# Tuning an antibody against a Vibrionales lysozyme inhibitor domain

The surface this antibody covers is a patch of strands rich in hydrophobic side chains, together with loops carrying mostly charged and polar ones. It belongs to a C-type lysozyme inhibitor domain-containing protein from Vibrionales. All structures and binding outcomes here are computed predictions, not measurements.

The target sequence: MKALLIASLCTVALFGCSKSAAPETESAVSDDQFVIYQCESDASFKVAYLGDEKAVLRLPENEYRLTQIAAGSGTKYILDDGTSELINSVTLRTKGDNARLELGRVIYKNCRK

The starting antibody Fv: VH: QVQLQESGPGLVKPSETLSLTCTVSGFSVSFSVLHWVRQAPGKGLEWLGVIIGSDKTAYNTPFTSRLTISVDTSKNQFSLKLSSVTAADTAVYYCAREYLYVFDHWGQGTLVTVSS VL: EIVLTQSPDFQSVTPKEKVTITCRASQSVSKYLHWYQQKPDQSPKLLIKHVSTLQSGIPSRFSGSGSGTDFTLTINSLEAEDAATYYCQQTKGLPITFGQGTKLEIK

Modelled complex:
């Protein structure tokens, strides 16, 4: 029995043997997929660019799932929460090695990877 | 678990400086958006000011000459100093965290009485 | 400065009735309008964020609606425990501002 437990699955528990599929887990992004940006004032954050216009923004205390939107140059990502750019709370802009992150009212400026 | 807790003297004499500290846990004061709000007995909520990302401050207009908000990153705390107090500054003082434009956590509040 | 004006200032209400509280902003706050409940001797408690998103743990009888400058908090079927003061808040601009409050009491 056990097997199943890992229900964690999410709950799923349920059902080994039988049900011996590997447990479904949340998509984890390994540390080596992240690039580190160093910013003004000793600020930093990490981003993993996942393909399919998705990214994960990581800060010491939180992670954010981002989705890419159209940009005139470089790339632009916003929080993947179904809201439009106009009212979205997170914006990550990149061009080459440079980035700028707006996380609510906090602005991470002059960030470089 | 995110928590905020106000501390400081409950009684301050007129003309002196009211000084409060908010100790936070579960997140870093660096790169946070942290507010002070007060409420006089029986009255509404009054926003005092904010510190953004440890360095940028903004104060409500009536307080611009008397209020200082600062951060101590080594202790994971931020503080309020309000100078030249009068009885009108008697209130419950709250610290609060703003996360993505929402005040998602508040301290429990501390009453400060300004009296001789 | 964005002024928030709530209506009414006070309301005495029979349990199980529907309660509507309005908040009008002096200029658009987009979706940066939030609602708080405060009971005596307690900190404000977030009920609704970004106009209409119910905070986790808040009963579904609370709802919010509106856009731009005109916003409404609704309590469908008031419970005795809902006696409190309610505040709207905008976070679009600094200074942060609150409505003057609406006190609800139970008849």

Numbering runs sequentially along each chain. At the start, target R105 forms a salt bridge with heavy-chain E98 and lies against heavy-chain V33, I52 and Y101, while heavy-chain L100 rests on target S89, V90 and L103. Each mutant is built on the best design so far.

## Heavy-chain K to Y at position 56 and Y to V at position 99

For this pair, predicted binding to the target is far higher. In CDR-H3, Y99 lies against target Y64 and hydrogen-bonds to it. The smaller valine only grazes Y64, and neighboring heavy-chain L100 now packs there, perhaps because it has more room. Light-chain K31 loses its packing against target I87.

Position 56, in CDR-H2, makes no lasting contact either way, although its contribution cannot be excluded. Both mutations carry forward.

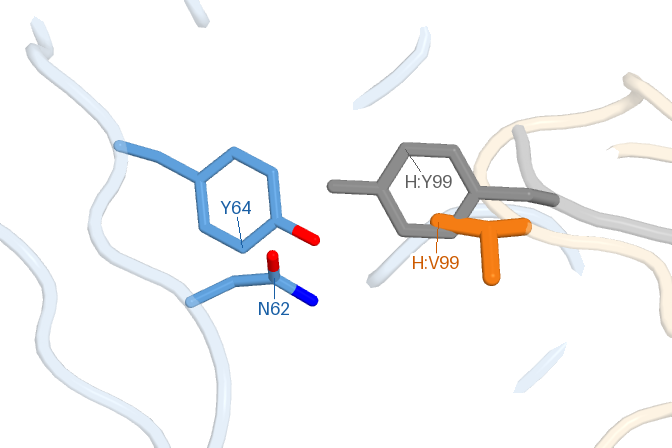
Heavy-chain Y to V at position 99, with the old side chain gray, the new one orange, and target N62 and Y64 blue. Throughout, dashed lines are the polar contacts of just the one model drawn; the text follows the consensus of the predictions, so the two can differ.

## Light-chain T to L at position 91 and K to Y at position 92

This mutant's predicted affinity comes out behind the best design so far. In CDR-L3, position 91 keeps its hydrogen bond to target R105, which uses the antibody's backbone. Position 92 loses a faint contact with that arginine. These small differences leave the decline unexplained, and the pair is dropped.

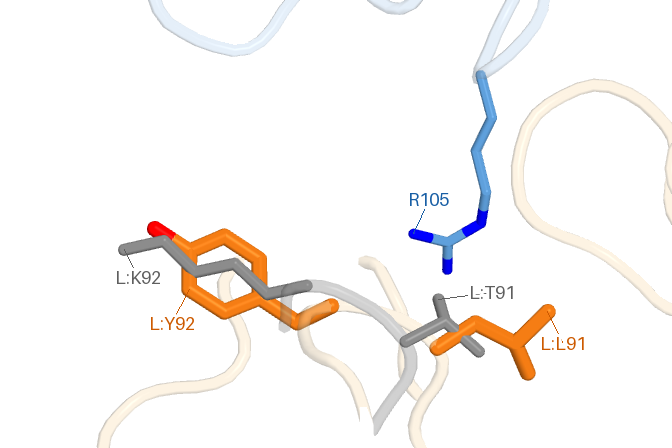
Light-chain T to L at position 91 and K to Y at position 92, beside target R105.

## Heavy-chain V to Y at position 99; light-chain K to S at position 31, V to A at position 51 and L to F at position 94

The modelled interaction loses strength. The restored tyrosine hydrogen-bonds to target N62 and Y64, and F94 in CDR-L3 settles against target R105. However, serine in CDR-L1 gives up the salt bridge that K31 makes with target D81 in the best design so far. Position 51, in CDR-L2, has no stable contact. Added contacts need not improve a design, and none of these mutations is kept.

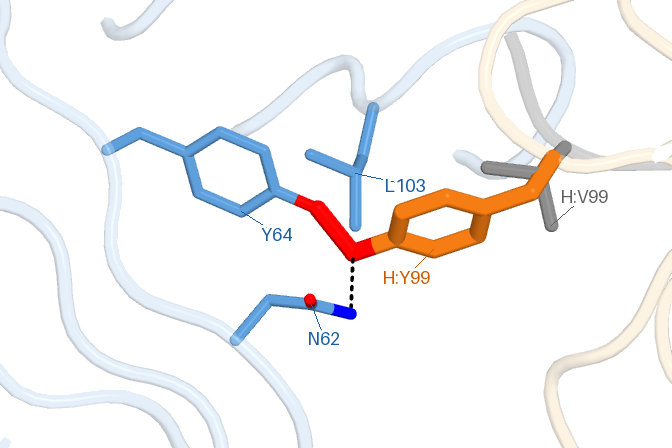
Heavy-chain V to Y at position 99, near target N62, Y64 and L103.

## Heavy-chain E to Q at position 98 and L to F at position 100; light-chain K to R at position 31 and L to N at position 94

With these mutations, computed binding is far lower, and the set is discarded. No reliable pose emerges, so the new contacts are unknown. Glutamine removes the charge that pairs with target R105, and phenylalanine may fit poorly where leucine meets target Y64, V90 and L103. The light-chain changes could also contribute.

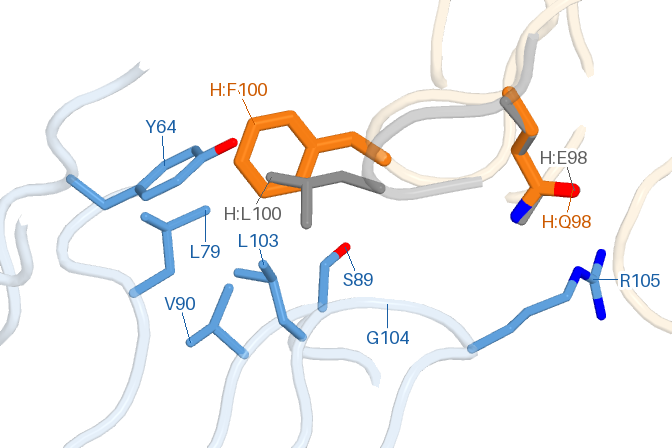
Heavy-chain E to Q at position 98 and L to F at position 100, overlaid on the earlier pose near target Y64, L103 and R105.

## Heavy-chain S to G at position 32, A to S at position 58 and V to Y at position 99; light-chain K to Y at position 92

Expected affinity falls far behind the best design so far. Y99 again hydrogen-bonds to target N62 and Y64, while light-chain position 92 still only brushes target R105. Heavy-chain positions 32 (CDR-H1) and 58 (CDR-H2) have no lasting contact before or after. Glycine might loosen its loop, but the contacts do not explain so large a loss. Nothing is retained.

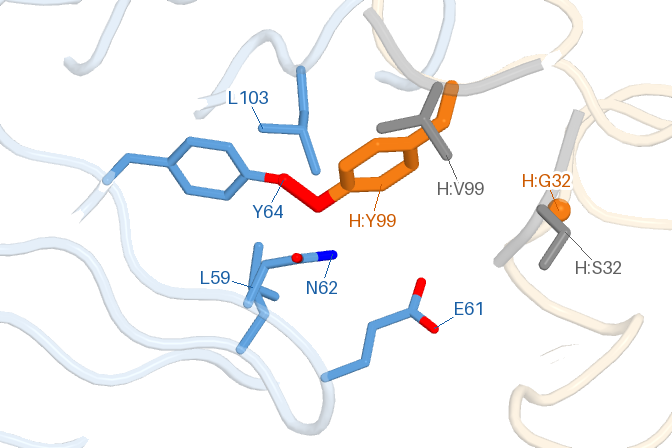
Heavy-chain S to G at position 32 and V to Y at position 99, with target E61, N62 and Y64.

## Heavy-chain E to D at position 98 and Y to T at position 101

The predicted interaction weakens sharply, and this CDR-H3 mutant, which cannot be placed with confidence, is set aside. Aspartate keeps the negative charge but has less reach toward target R105. Threonine lacks the broad ring that covers target S89, G104 and R105. Either change could undermine the arginine's surroundings.

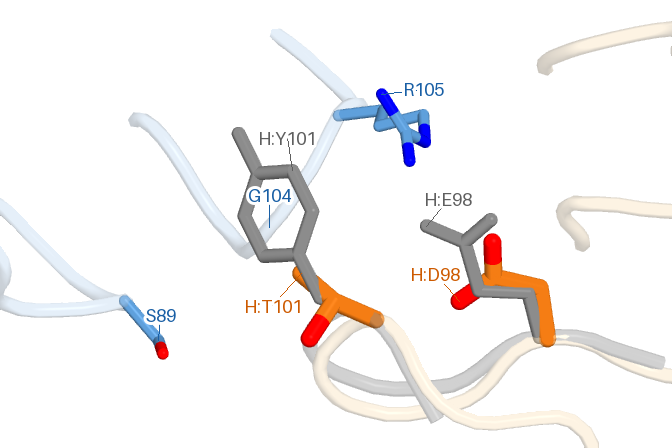
Heavy-chain E to D at position 98 and Y to T at position 101, overlaid on the earlier pose beside target S89, G104 and R105.

## Heavy-chain G to N at position 53, A to S at position 58 and V to Y at position 99; light-chain K to Y at position 92

For this combination, predicted binding is lower. N53 gives CDR-H2 a new hydrogen bond to the backbone of target I107, and Y99 bonds to target N62 and Y64. Contacts at the other mutated positions are unchanged. Meanwhile, heavy-chain L100 loses target V90, and light-chain K31 loses its salt bridge with target D81. Those losses may outweigh the new bonds, and the mutant is dropped.

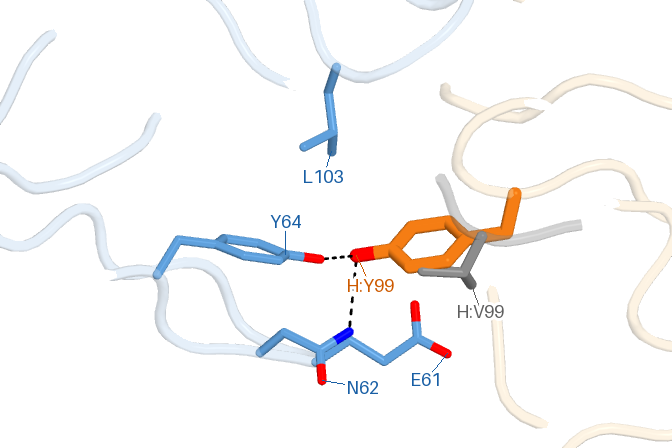
Heavy-chain V to Y at position 99, among target E61, N62, Y64 and L103.

## Light-chain L to Q at position 94 and I to E at position 96

Set against the best design so far, computed affinity comes out far behind. Both original CDR-L3 residues skim target R105. Glutamine still does, while E96 forms a salt bridge with it. Yet the arginine loses its packing with heavy-chain E98 and its hydrogen bond to the backbone of light-chain T91, and heavy-chain V2 now meets target E61. The extra acid may disturb an arrangement that already suits R105. Neither mutation stays.

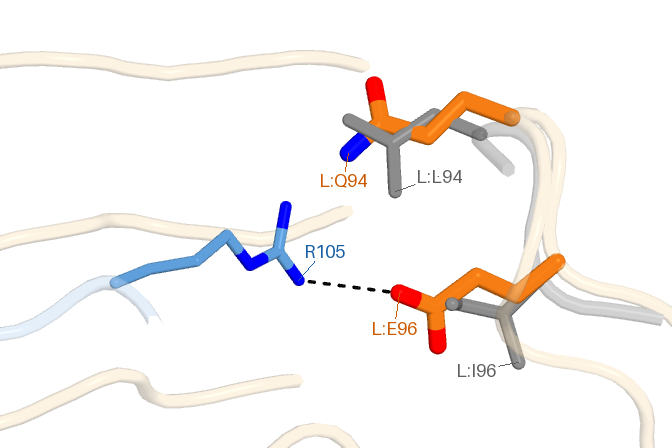
Light-chain L to Q at position 94 and I to E at position 96 near target R105, with the old binder overlaid on the new pose.

## Heavy-chain G to N at position 53 and V to Y at position 99

This mutant's modelled interaction loses a great deal of strength. N53 again bonds to the target I107 backbone, and Y99 to target N62 and Y64. Heavy-chain L100 comes away from target Y64 and V90, while light-chain K31 trades its bridge to target D81 for contact with target I87. The pair is rejected. Every mutant restoring Y99 has fared worse, which casts suspicion on tyrosine here, though it never changes alone.

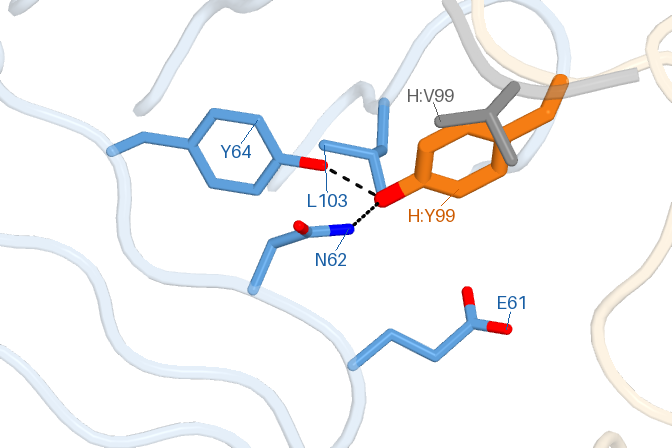
Heavy-chain V to Y at position 99, facing target E61, N62, Y64 and L103.

## Heavy-chain F to I at position 31, I to G at position 52 and E to W at position 98; light-chain Y to V at position 32

Here, expected binding is far lower, with no dependable pose. The mutations replace heavy-chain side chains touching target A43, R105 and V106, along with the CDR-L1 tyrosine bonded to the target I87 backbone. Stripping R105 of both its charge partner and its I52 support is a plausible cause. All are discarded.

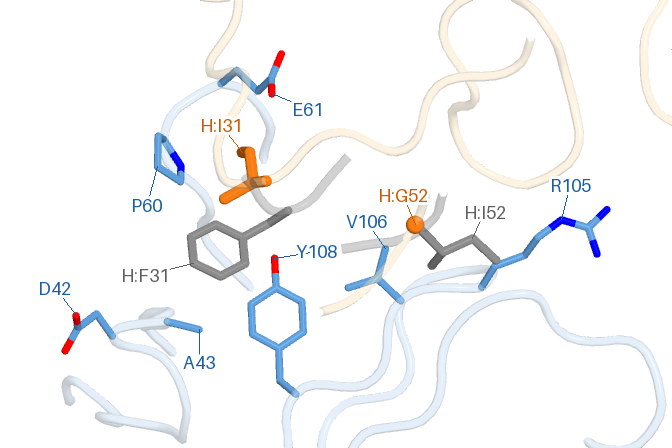
Heavy-chain F to I at position 31 and I to G at position 52, overlaid on the earlier pose near target A43, R105, V106 and Y108.

## Heavy-chain V to E at position 99 and V to A at position 102; light-chain S to Y at position 30 and K to G at position 31

Predicted affinity trails the best design so far. E99 hydrogen-bonds to target N62 and Y64, as tyrosine does, while position 102 in CDR-H3 has no stable contact either way. In CDR-L1, position 30 still lies against target I87, but glycine removes the bridge to target D81. Drawing a charged glutamate out of water may cost more than its bonds repay. The set is left behind.

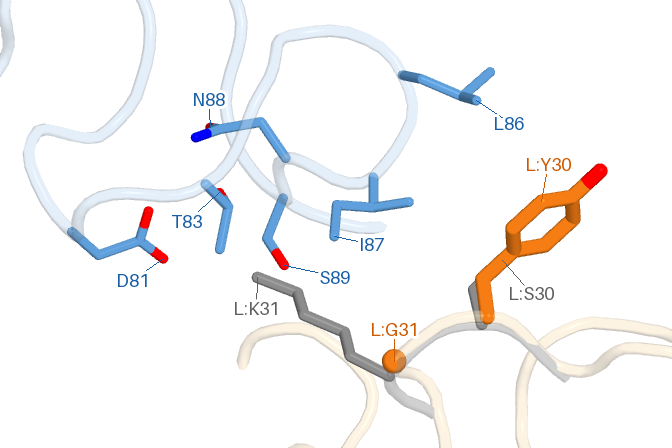
Light-chain S to Y at position 30 and K to G at position 31, with target D81, T83 and I87.

## Heavy-chain F to M at position 31, S to Q at position 32 and D to E at position 55; light-chain T to L at position 91

For this set, computed binding is higher. In CDR-H1, F31 rests on target A43, whereas methionine reaches A43, V106 and Y108. Its flexible, nonpolar side chain may follow this hydrophobic strand surface better than a rigid ring.

Q32 gains glancing contacts with target E61 and V106, as does E55 in CDR-H2 with target K109. Light-chain L91 preserves the backbone bond to target R105. The gain cannot be assigned to a single mutation, and all four carry forward.

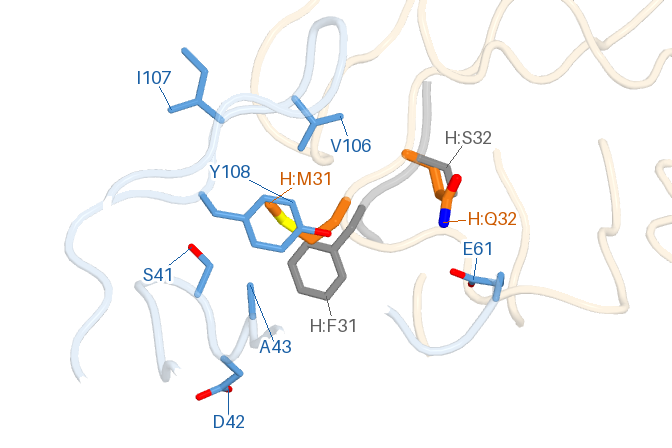
Heavy-chain F to M at position 31 and S to Q at position 32, beside target A43, E61, V106 and Y108.

## Heavy-chain G to E at position 26 and Y to K at position 101

The predicted interaction is far weaker than that of the best design so far. Lysine still touches target R105, but it loses the tyrosine's contacts with target S89 and G104 and brings a positive charge close to the arginine. Repulsion and lost packing probably both matter. In CDR-H1, position 26 also loses a faint contact with target E61. Neither mutation is kept.

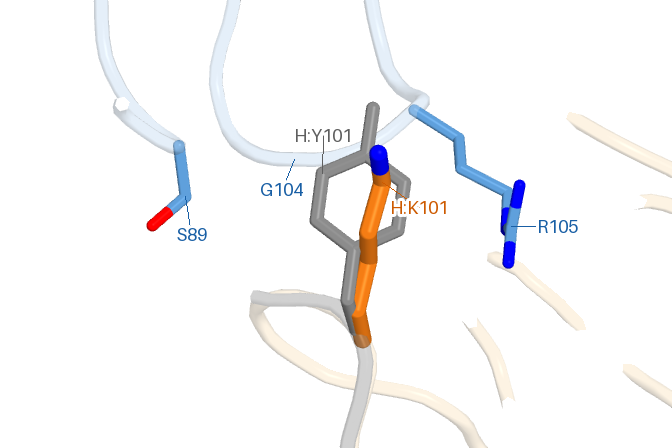
Heavy-chain Y to K at position 101, beside target S89, G104 and R105.

## Light-chain S to Y at position 30 and K to G at position 31

Modelled affinity comes out about even, so the best design so far stands. Y30 sits more fully against target I87 than serine does, while glycine gives up both I87 and the salt bridge with target D81. Either the ring compensates or the bridge contributes little. This also hints that the heavy-chain mutations caused the earlier loss involving this pair, although the background has since changed.

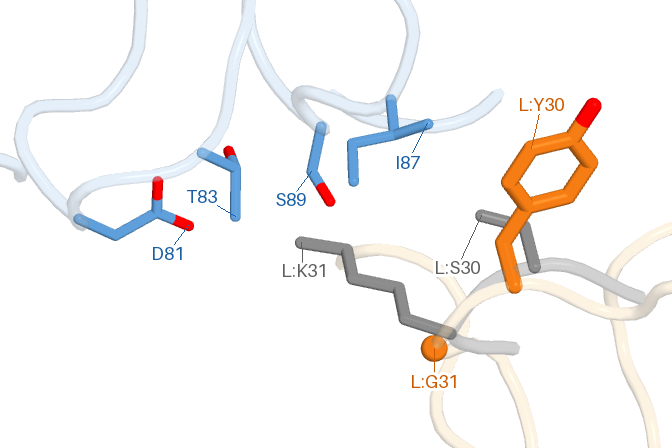
Light-chain S to Y at position 30 and K to G at position 31, near target D81, I87 and S89.

## Heavy-chain F to Y at position 27 and I to M at position 52

With this pair, predicted binding is lower. Either ring at position 27, in CDR-H1, lies against target E61. In CDR-H2, methionine retains target R105 but loses V106, suggesting that branched isoleucine fills this spot better. The pair is dropped.

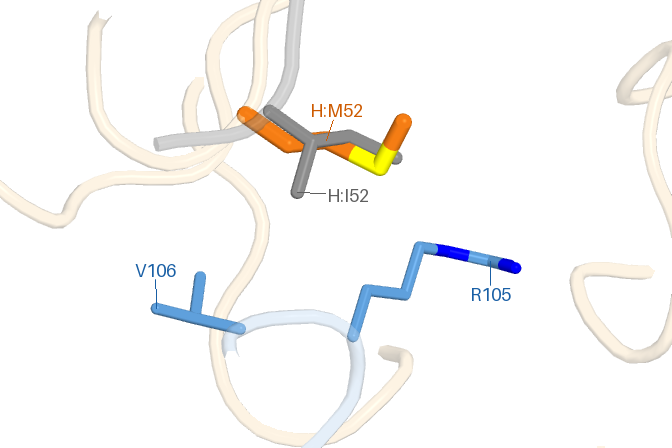
Heavy-chain I to M at position 52, with target R105 and V106.

## Heavy-chain G to S at position 26; light-chain Y to L at position 32

The computed interaction keeps roughly the same strength. Serine, like glycine, only grazes target E61. Leucine loses the tyrosine's hydrogen bond to the target I87 backbone, so that bond appears dispensable here. The mutations are not adopted.

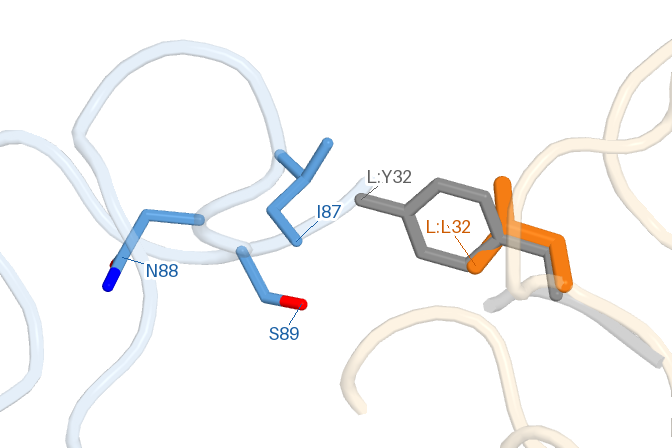
Light-chain Y to L at position 32, near target I87, N88 and S89.

## The final design and what this target wants

The best design overall: VH: QVQLQESGPGLVKPSETLSLTCTVSGFSVSMQVLHWVRQAPGKGLEWLGVIIGSEYTAYNTPFTSRLTISVDTSKNQFSLKLSSVTAADTAVYYCAREVLYVFDHWGQGTLVTVSS VL: EIVLTQSPDFQSVTPKEKVTITCRASQSVSKYLHWYQQKPDQSPKLLIKHVSTLQSGIPSRFSGSGSGTDFTLTINSLEAEDAATYYCQQLKGLPITFGQGTKLEIK

It carries heavy-chain M31, Q32, E55, Y56 and V99, plus light-chain L91. It is predicted to bind far better than the starting antibody, with a confidently modelled interface.

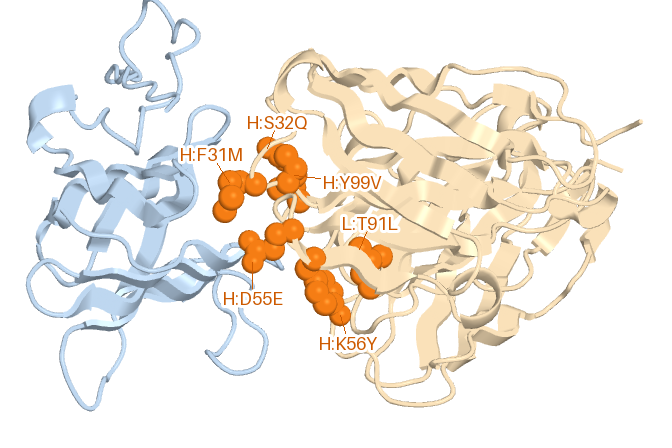
The final complex, with the target pale blue, the binder pale orange and side chains that differ from the start as orange spheres.

The predictions favor a binder built around target R105. Heavy-chain E98 supplies the opposite charge, heavy-chain V33, I52 and Y101 provide branched and aromatic packing, and the backbone at light-chain position 91 adds a hydrogen bond.

On the strands, they favor nonpolar heavy-chain residues: leucine at 100 against target Y64, V90 and L103, compact valine at 99, and flexible methionine at 31 across target A43, V106 and Y108. Light-chain positions 30 to 32 look more tolerant.

Because the mutations come in groups, these preferences are inferences. The predictions argue against replacing heavy-chain E98, placing a positive charge or an extra acid beside target R105, and adding hydrogen bonds at the expense of the packing around heavy-chain L100.